Side-chain swaps in a nanobody against a HIT family protein

The target is a HIT family protein from the Parcubacteria group: MASNTKEPVHEKREECIFCAIAARSIPAEVVYEDENIIAFLDIHPHAPAHTVVIPKTHAATLLDLPEKDLQPLFTAVKKITRALLAAVAADGMTIGINHGKAAGQAIPHLHVHLMPRFRGDGGGSLHSVVRNVPQEPLEKLAARVRESLQSLS

The starting nanobody, numbered sequentially along its chain, is: QVQLQESGGGLVQAGGSLRLSCAASGQINDRFAIGWFRQAPGKEREFVALINLINGKTYYADSVQGRFTISRDNAETTVYLQMNSLKPEDTAVYYCAAIFYGTSYPPSKSFYWGQGTQVTVSS

This is the structural model for those sequences.
Amino acid sequence: MASNTKEPVHEKREECIFCAIAARSIPAEVVYEDENIIAFLDIHPHAPAHTVVIPKTHAATLLDLPEKDLQPLFTAVKKITRALLAAVAADGMTIGINHGKAAGQAIPHLHVHLMPRFRGDGGGSLHSVVRNVPQEPLEKLAARVRESLQSLS
Amino acid sequence: QVQLQESGGGLVQAGGSLRLSCAASGQINDRFAIGWFRQAPGKEREFVALINLINGKTYYADSVQGRFTISRDNAETTVYLQMNSLKPEDTAVYYCAAIFYGTSYPPSKSFYWGQGTQVTVSS
Repeated sequence: MASNTKEPVHEKREECIFCAIAARSIPAEVVYEDENIIAFLDIHPHAPAHTVVIPKTHAATLLDLPEKDLQPLFTAVKKITRALLAAVAADGMTIGINHGKAAGQAIPHLHVHLMPRFRGDGGGSLHSVVRNVPQEPLEKLAARVRESLQSLS
Repeated sequence: QVQLQESGGGLVQAGGSLRLSCAASGQINDRFAIGWFRQAPGKEREFVALINLINGKTYYADSVQGRFTISRDNAETTVYLQMNSLKPEDTAVYYCAAIFYGTSYPPSKSFYWGQGTQVTVSS
């Protein structure tokens, strides 16, 4: 019946690694888990205790995450950030989301990076991630954004 | 693309040992982990063992801890599963898997699978 199209038809379908981690069907260095959220260390860290925080619900991006899961996600991010700052004696934290392929999102499952920062660590700020200086006046861009937001209602 | 070829399966008596091999080739880098899953008749495919290619850290399912050992050669192209103290419950098709654990620059798939090798443990 219904499930036969998942296995015999293509065997080549892409599986979501973060869903597998959330289900505990593959191992990860899990540092936090609650009903809605799981967080684990990045296997190729850019900082000591570089952590990835994900919703257990599969949502490709922030735009796909159900509204009810937004608060649990950022509540967990806040709690884990406090714990990481203490655990590695960090001087700060870079918290970020790569939204979409053009921004470098590798896995189509929403994940928040927490990267502990230290004085002299050689890293930059979010200002150095993107270099595409606008050619239009700020007031024109702002008007377009406000118009776009109004059309969403 | 990643290609995986398993070998070493067979029939063995309970209490015996087998060694499975997985030759991995293609676009594999240290952001992958390579390991083994198994599927018994009528059951879902389950995790068995995994080795992280960047740091060599190993992971095992509780059901095989202490009995199975995963390792790799110095060339990092072949991963082995030494299975000791085999039980009839270990009977399954064993699949080699390569799993991309990176969060940047992904390949086209996160999971790559071999064709499987049968392990049968008789009582």

All structures and binding effects described here are computed predictions, and none has been measured in a laboratory.

The first variant puts leucine in place of the nanobody's Arg31 and glutamate in place of its Tyr59, and predicted affinity falls sharply. Originally, Arg31 rests against target His44, while Tyr59 lies on target Pro27 and hydrogen-bonds to target Glu29. The variant yields no reliable structure, though repulsion between the two glutamates is a plausible cause. The starting design remains the incumbent, the best so far and the basis for further swaps.

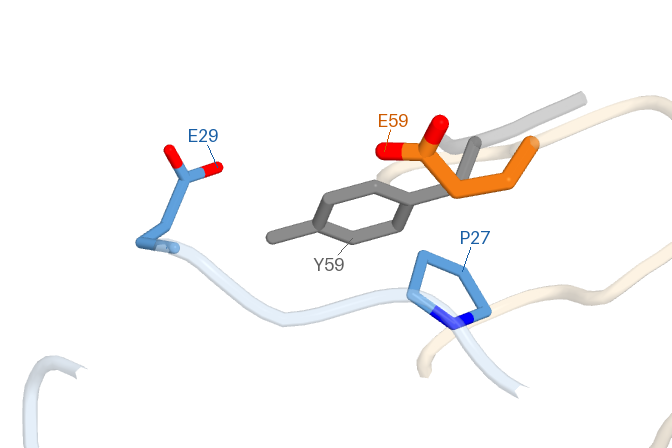
Glutamate in place of Tyr59 is shown near target Pro27 and Glu29, with the old side chain gray, the new one orange and the target's residues blue. Here and below, any dashes link polar atoms that lie close in one sampled model; the text counts only contacts that most of the models share.

Tyrosine in place of Leu50 with arginine in place of Lys57 is far inferior by the score. Leu50 normally touches target Pro27, and Lys57 forms a salt bridge with target Glu29. The new complex is uncertain, but because arginine keeps the positive charge, suspicion falls on the bulkier tyrosine.

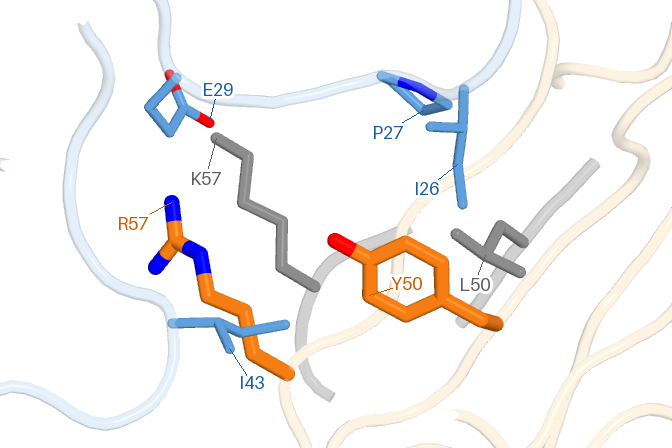
Tyrosine in place of Leu50 and arginine in place of Lys57 appear with target Pro27 and Glu29.

Methionine in place of Thr103 with alanine in place of Pro106 is predicted to weaken binding. Threonine's hydrogen bond to target Asp42 and contact with target His113 give way to packing against target Phe18 and Asp42. The new alanine, like the proline, touches target Ala106, so the lost hydrogen bond may be the greater cost.

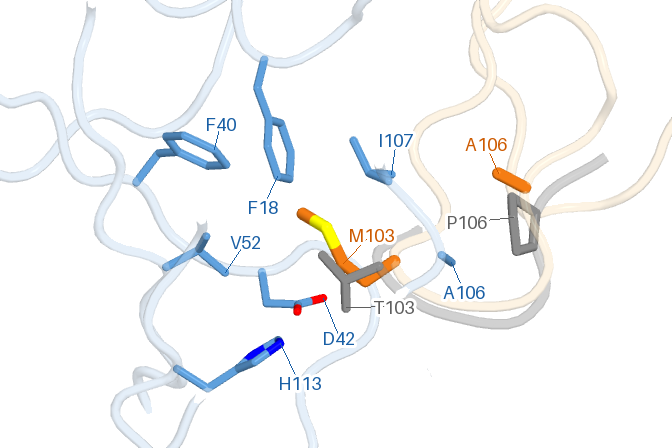
Methionine in place of Thr103 and alanine in place of Pro106 appear with target Phe18, Asp42 and Ala106.

With valine in place of Ile54 and asparagine in place of Phe111, predicted affinity falls steeply. In the incumbent, Ile54 meets target His44, and Phe111 covers target Glu15, Ile17 and Ile26. A small amide probably suits those isoleucines poorly, but there is no trustworthy model to confirm it.

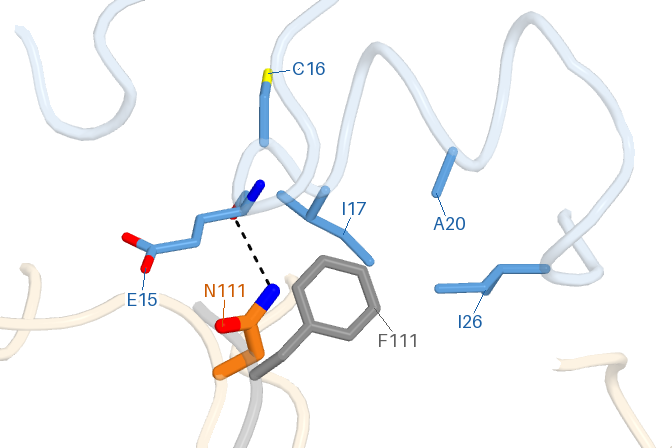
Asparagine in place of Phe111 is shown with target Glu15, Ile17 and Ile26.

Tyrosine in place of Asn52 with tryptophan in place of Tyr59 is predicted to strengthen binding greatly. Tyr52 keeps the contact with target Ile43, while Trp59 gives up a hydrogen bond and spreads across target Pro27, Ala28 and Glu29. Binder Phe100 also reaches target Ile107. Larger rings may bury more nonpolar surface, although neither swap can be credited alone. Both pass into the new incumbent.

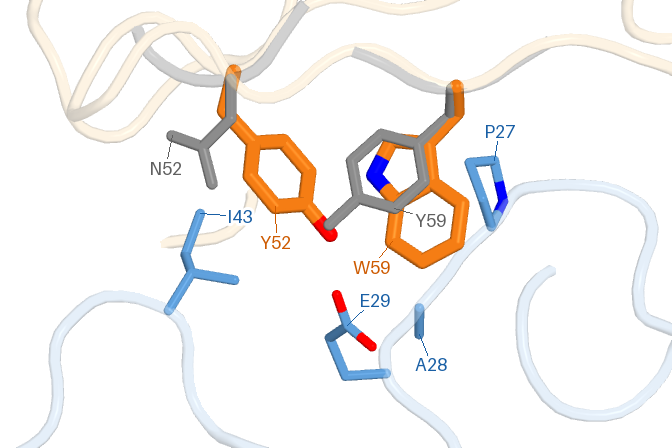
Tyrosine in place of Asn52 and tryptophan in place of Tyr59 appear with target Pro27, Ala28, Glu29 and Ile43.

Tyrosine in place of Trp59 with glutamate in place of Pro106 is markedly inferior by the score. No dependable arrangement emerges. Proline had rested on target Ala106, where a charge may be unwelcome.

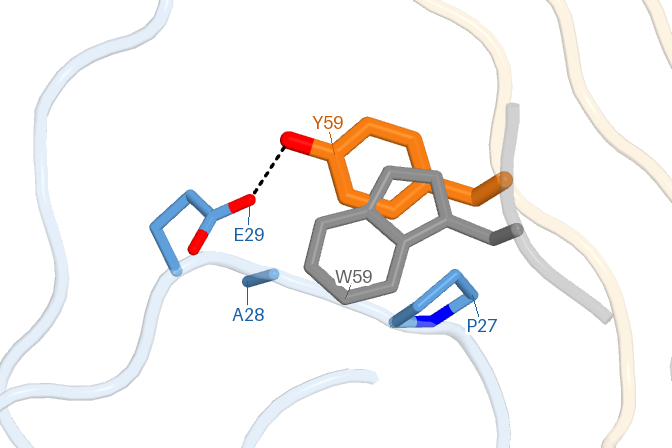
Tyrosine in place of Trp59 is shown with target Pro27, Ala28 and Glu29.

Pairing tyrosine in place of Trp59 with methionine in place of Tyr101 makes predicted affinity fall a long way. Tyr59 loses target Ala28 but hydrogen-bonds to target Glu29. Met101 retains target Ile17 and Ile43, yet loses target Ile26 and the hydrogen bond to target Pro27's backbone, which binder Tyr52 now makes. A flexible chain may fill this nonpolar patch less well than a ring.

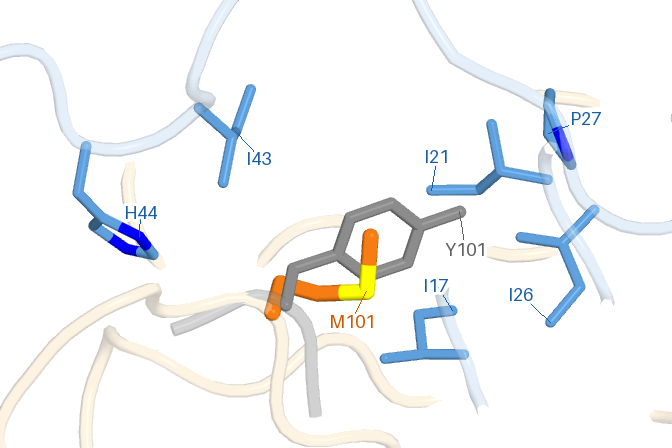
Methionine in place of Tyr101 is shown with target Ile17, Ile26, Pro27 and Ile43.

Glutamine in place of Arg31 with tryptophan in place of Leu50 is predicted to weaken binding severely. Glutamine preserves the contact with target His44. Tryptophan extends from target Pro27 onto target Ile26, while binder Ile99 and Phe111 both lose that isoleucine, suggesting that the large ring displaces its neighbours.

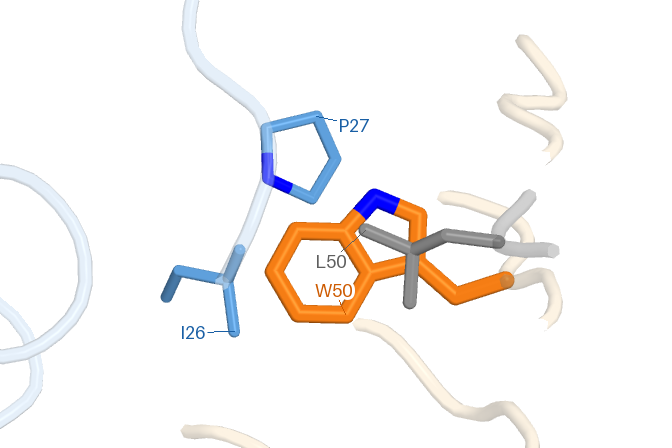
Tryptophan in place of Leu50 appears with target Ile26 and Pro27.

A variant with tyrosine in place of Leu50 and aspartate in place of Ser110 is far inferior by the score. It cannot be placed on the target with confidence. Crowding near target Pro27 could contribute, as could a charge where serine had touched target Ile17.

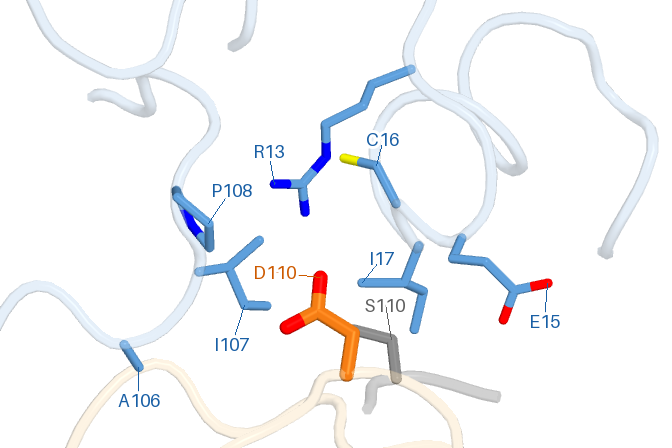
Aspartate in place of Ser110 is shown with target Glu15, Cys16 and Ile17.

With tyrosine in place of both Trp59 and Phe100, predicted affinity falls heavily. Tyr59 again trades target Ala28 for a hydrogen bond to target Glu29. Tyr100 leaves target Ile107 and only grazes target Ile17, so its added hydroxyl may disrupt a useful hydrophobic contact.

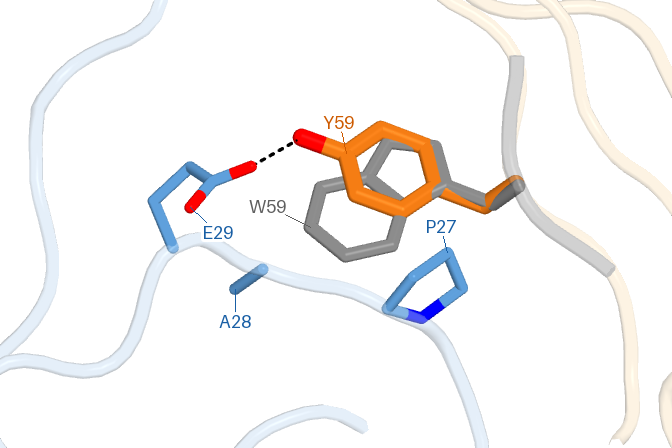
Tyrosine in place of Trp59 appears beside target Pro27, Ala28 and Glu29.

Lysine in place of Trp59 with methionine in place of Pro106 is inferior by the score. Lysine keeps target Pro27 and forms a salt bridge with target Glu29, but loses target Ala28. Methionine reaches beyond target Ala106 to target Ile107, which binder Phe100 gives up. The new contacts apparently do not repay the lost aromatic packing.

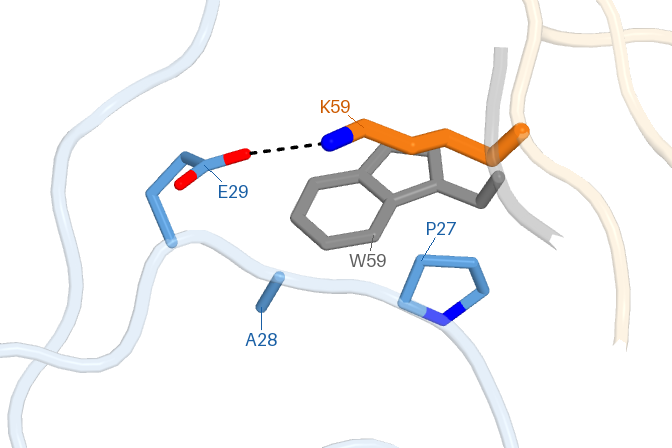
Lysine in place of Trp59 is shown with target Pro27, Ala28 and Glu29.

Tyrosine in place of Arg31 with leucine in place of Phe111 leaves predicted affinity about level, and the incumbent stays. Tyr31 still meets target His44. Leucine merely brushes target Ile17, whereas phenylalanine covered target Glu15, Cys16, Ile17 and Ile26, and binder Tyr101 loses target Ile17. The contacts do not explain why this costs so little.

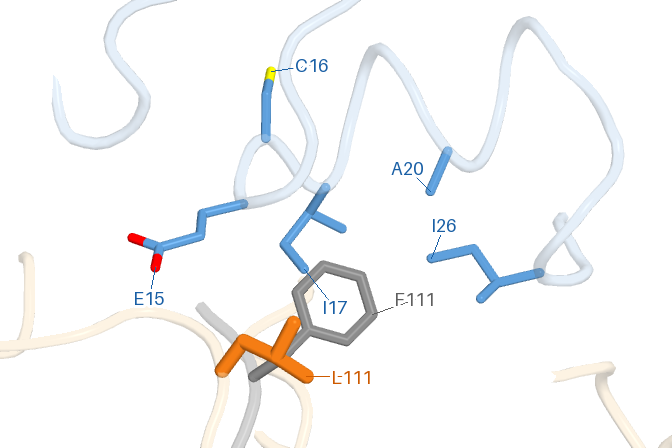
Leucine in place of Phe111 appears with target Glu15, Cys16, Ile17 and Ile26.

Tyrosine in place of Leu50 with lysine in place of Gly102 is predicted to weaken binding greatly. Tyr50 adds a hydrogen bond to target Pro27's backbone as binder Tyr101 loses its own, and lysine, like glycine, hardly meets the target. Binder Thr103 and Tyr105 gain contacts, but Asp30 loses its hydrogen bond to target His44 and Phe100 leaves target Ile107. The extra bulk seems to shift the wider interface.

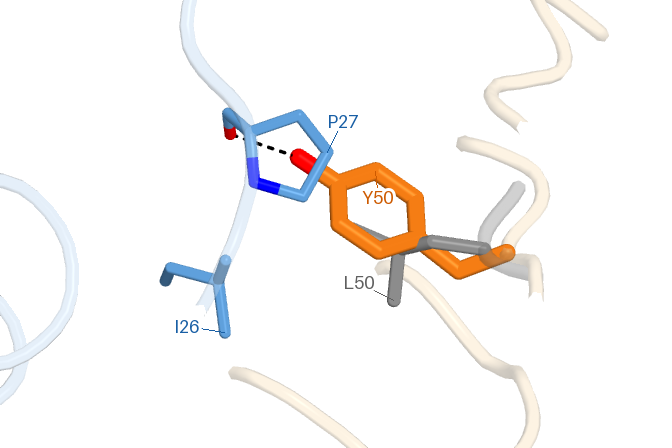
Tyrosine in place of Leu50 is shown with target Ile26 and Pro27.

With threonine in place of Ile99 and phenylalanine in place of Tyr101, predicted affinity falls sharply. Both original residues lie against target Ile17 and Ile26. The swaps remove nonpolar surface from one and a hydroxyl from the other, and either loss could matter, but the modelled complex is too uncertain to interpret.

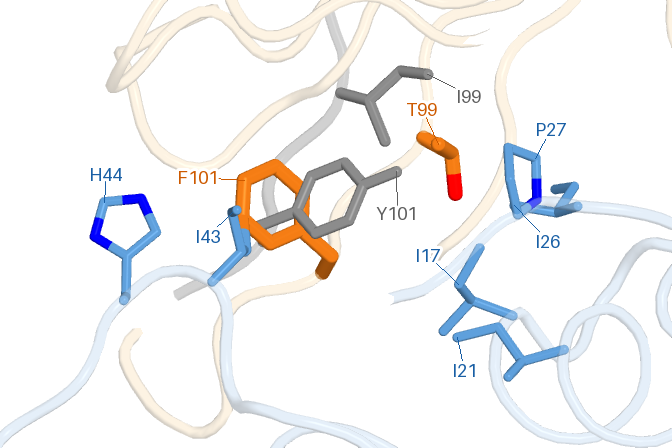
Threonine in place of Ile99 and phenylalanine in place of Tyr101 appear with target Ile17, Ile26 and Pro27.

With tyrosine in place of Trp59 and glycine in place of Tyr105, predicted affinity rises, and this variant becomes the incumbent. Tyr59 recovers its hydrogen bond to target Glu29. Tyr105 had no stable partner, and glycine only skims target Gly104 and Ala106. Binder Leu50, Phe100 and Thr103 gain packing on target Ile26, Ala106 and Asp42 respectively, while binder Arg31, Phe37 and Lys57 lose contacts. Since Tyr59 also accompanied several large declines, glycine is the likelier contributor, perhaps by letting its loop settle closer.

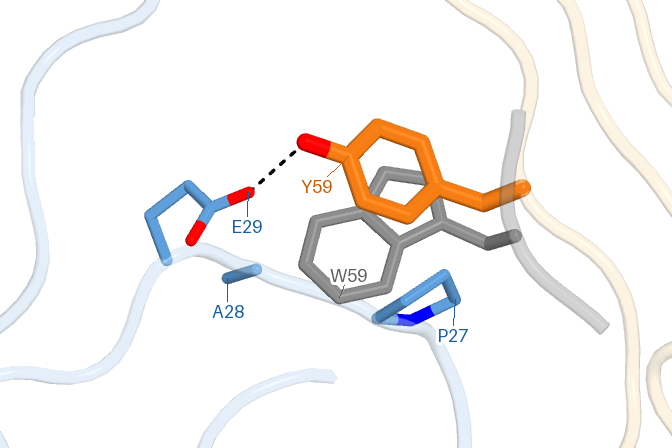
Tyrosine in place of Trp59 is drawn with target Pro27, Ala28 and Glu29.

Methionine in place of Tyr52 with leucine in place of Ile99 is roughly equal by the score, so neither swap is kept. Methionine has only a faint hold on target Ile43, but leucine preserves the contacts with target Ile17 and Ile26. Gains and losses elsewhere may cancel.

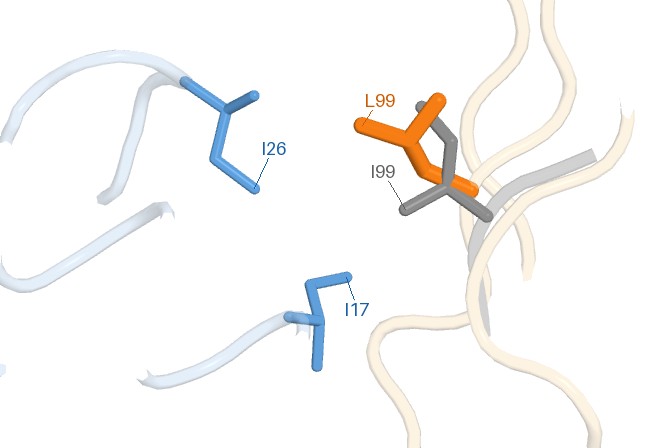
Leucine in place of Ile99 appears with target Ile17 and Ile26.

Lysine in place of Phe100 with leucine in place of Pro107 is predicted to weaken binding severely. Lysine exchanges packing on target Ala106 and Ile107 for a hydrogen bond to that alanine's backbone. Leucine keeps proline's partners, target Lys101 and Ala106, and adds target Gln105, Ile107 and Pro108. Despite other gains, binder Leu50 and Ile99 lose target Ile26, and binder Asp30 loses its hydrogen bond. The added contacts seem a poor substitute for the established fit.

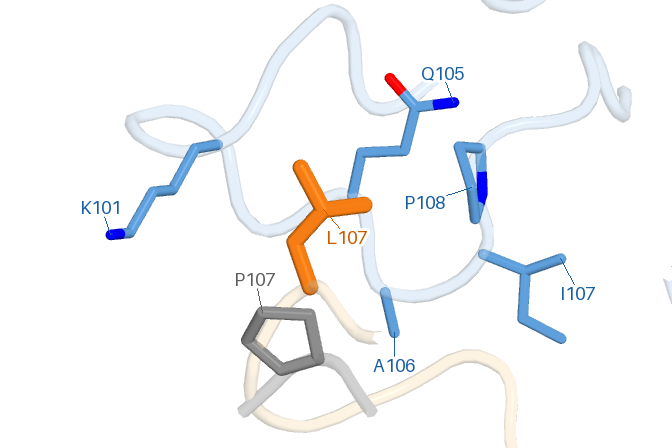
Leucine in place of Pro107 is shown with target Lys101, Gln105, Ala106, Ile107 and Pro108.

The best design carries tyrosine in place of Asn52 and glycine in place of Tyr105, with its original Tyr59 restored. It has a confidently modelled interface and is far superior to the start by the score: QVQLQESGGGLVQAGGSLRLSCAASGQINDRFAIGWFRQAPGKEREFVALIYLINGKTYYADSVQGRFTISRDNAETTVYLQMNSLKPEDTAVYYCAAIFYGTSGPPSKSFYWGQGTQVTVSS

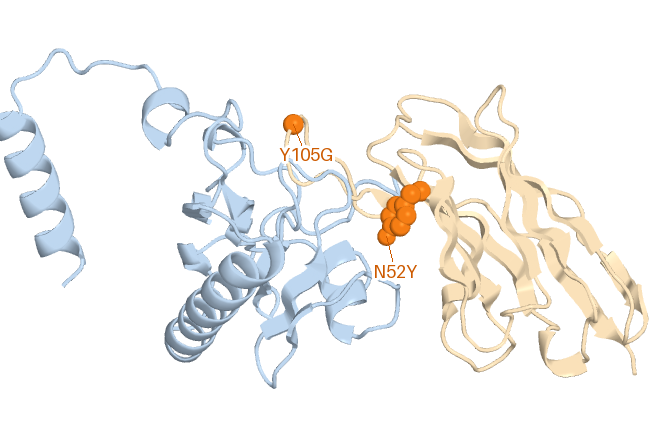
The final complex shows the target in pale blue, the binder in pale orange and the changed positions, Tyr52 and Gly105, as orange spheres.

Because swaps came in pairs, the preferences at single positions are inferences. The predictions favor hydrophobic cover for target Ile17, Ile26, Pro27 and Ile43. On the binder, that means leucine at 50, isoleucine or leucine at 99, tyrosine at 101, phenylalanine or leucine at 111, and tyrosine or perhaps methionine at 52. They also favor tyrosine or tryptophan at 59 over target Pro27 and Glu29, Phe100 against target Ala106 and Ile107, and glycine at 105.

Hydrogen bonds complete the modelled interface, from binder Asp30 to target His44, binder Thr103 to target Asp42, and binder Ser110 to the target backbone at Glu15 and Ile17. The predictions disfavor large rings at binder position 50, small polar side chains at 99 or 111, and new charges at 59, 100, 102, 106 or 110.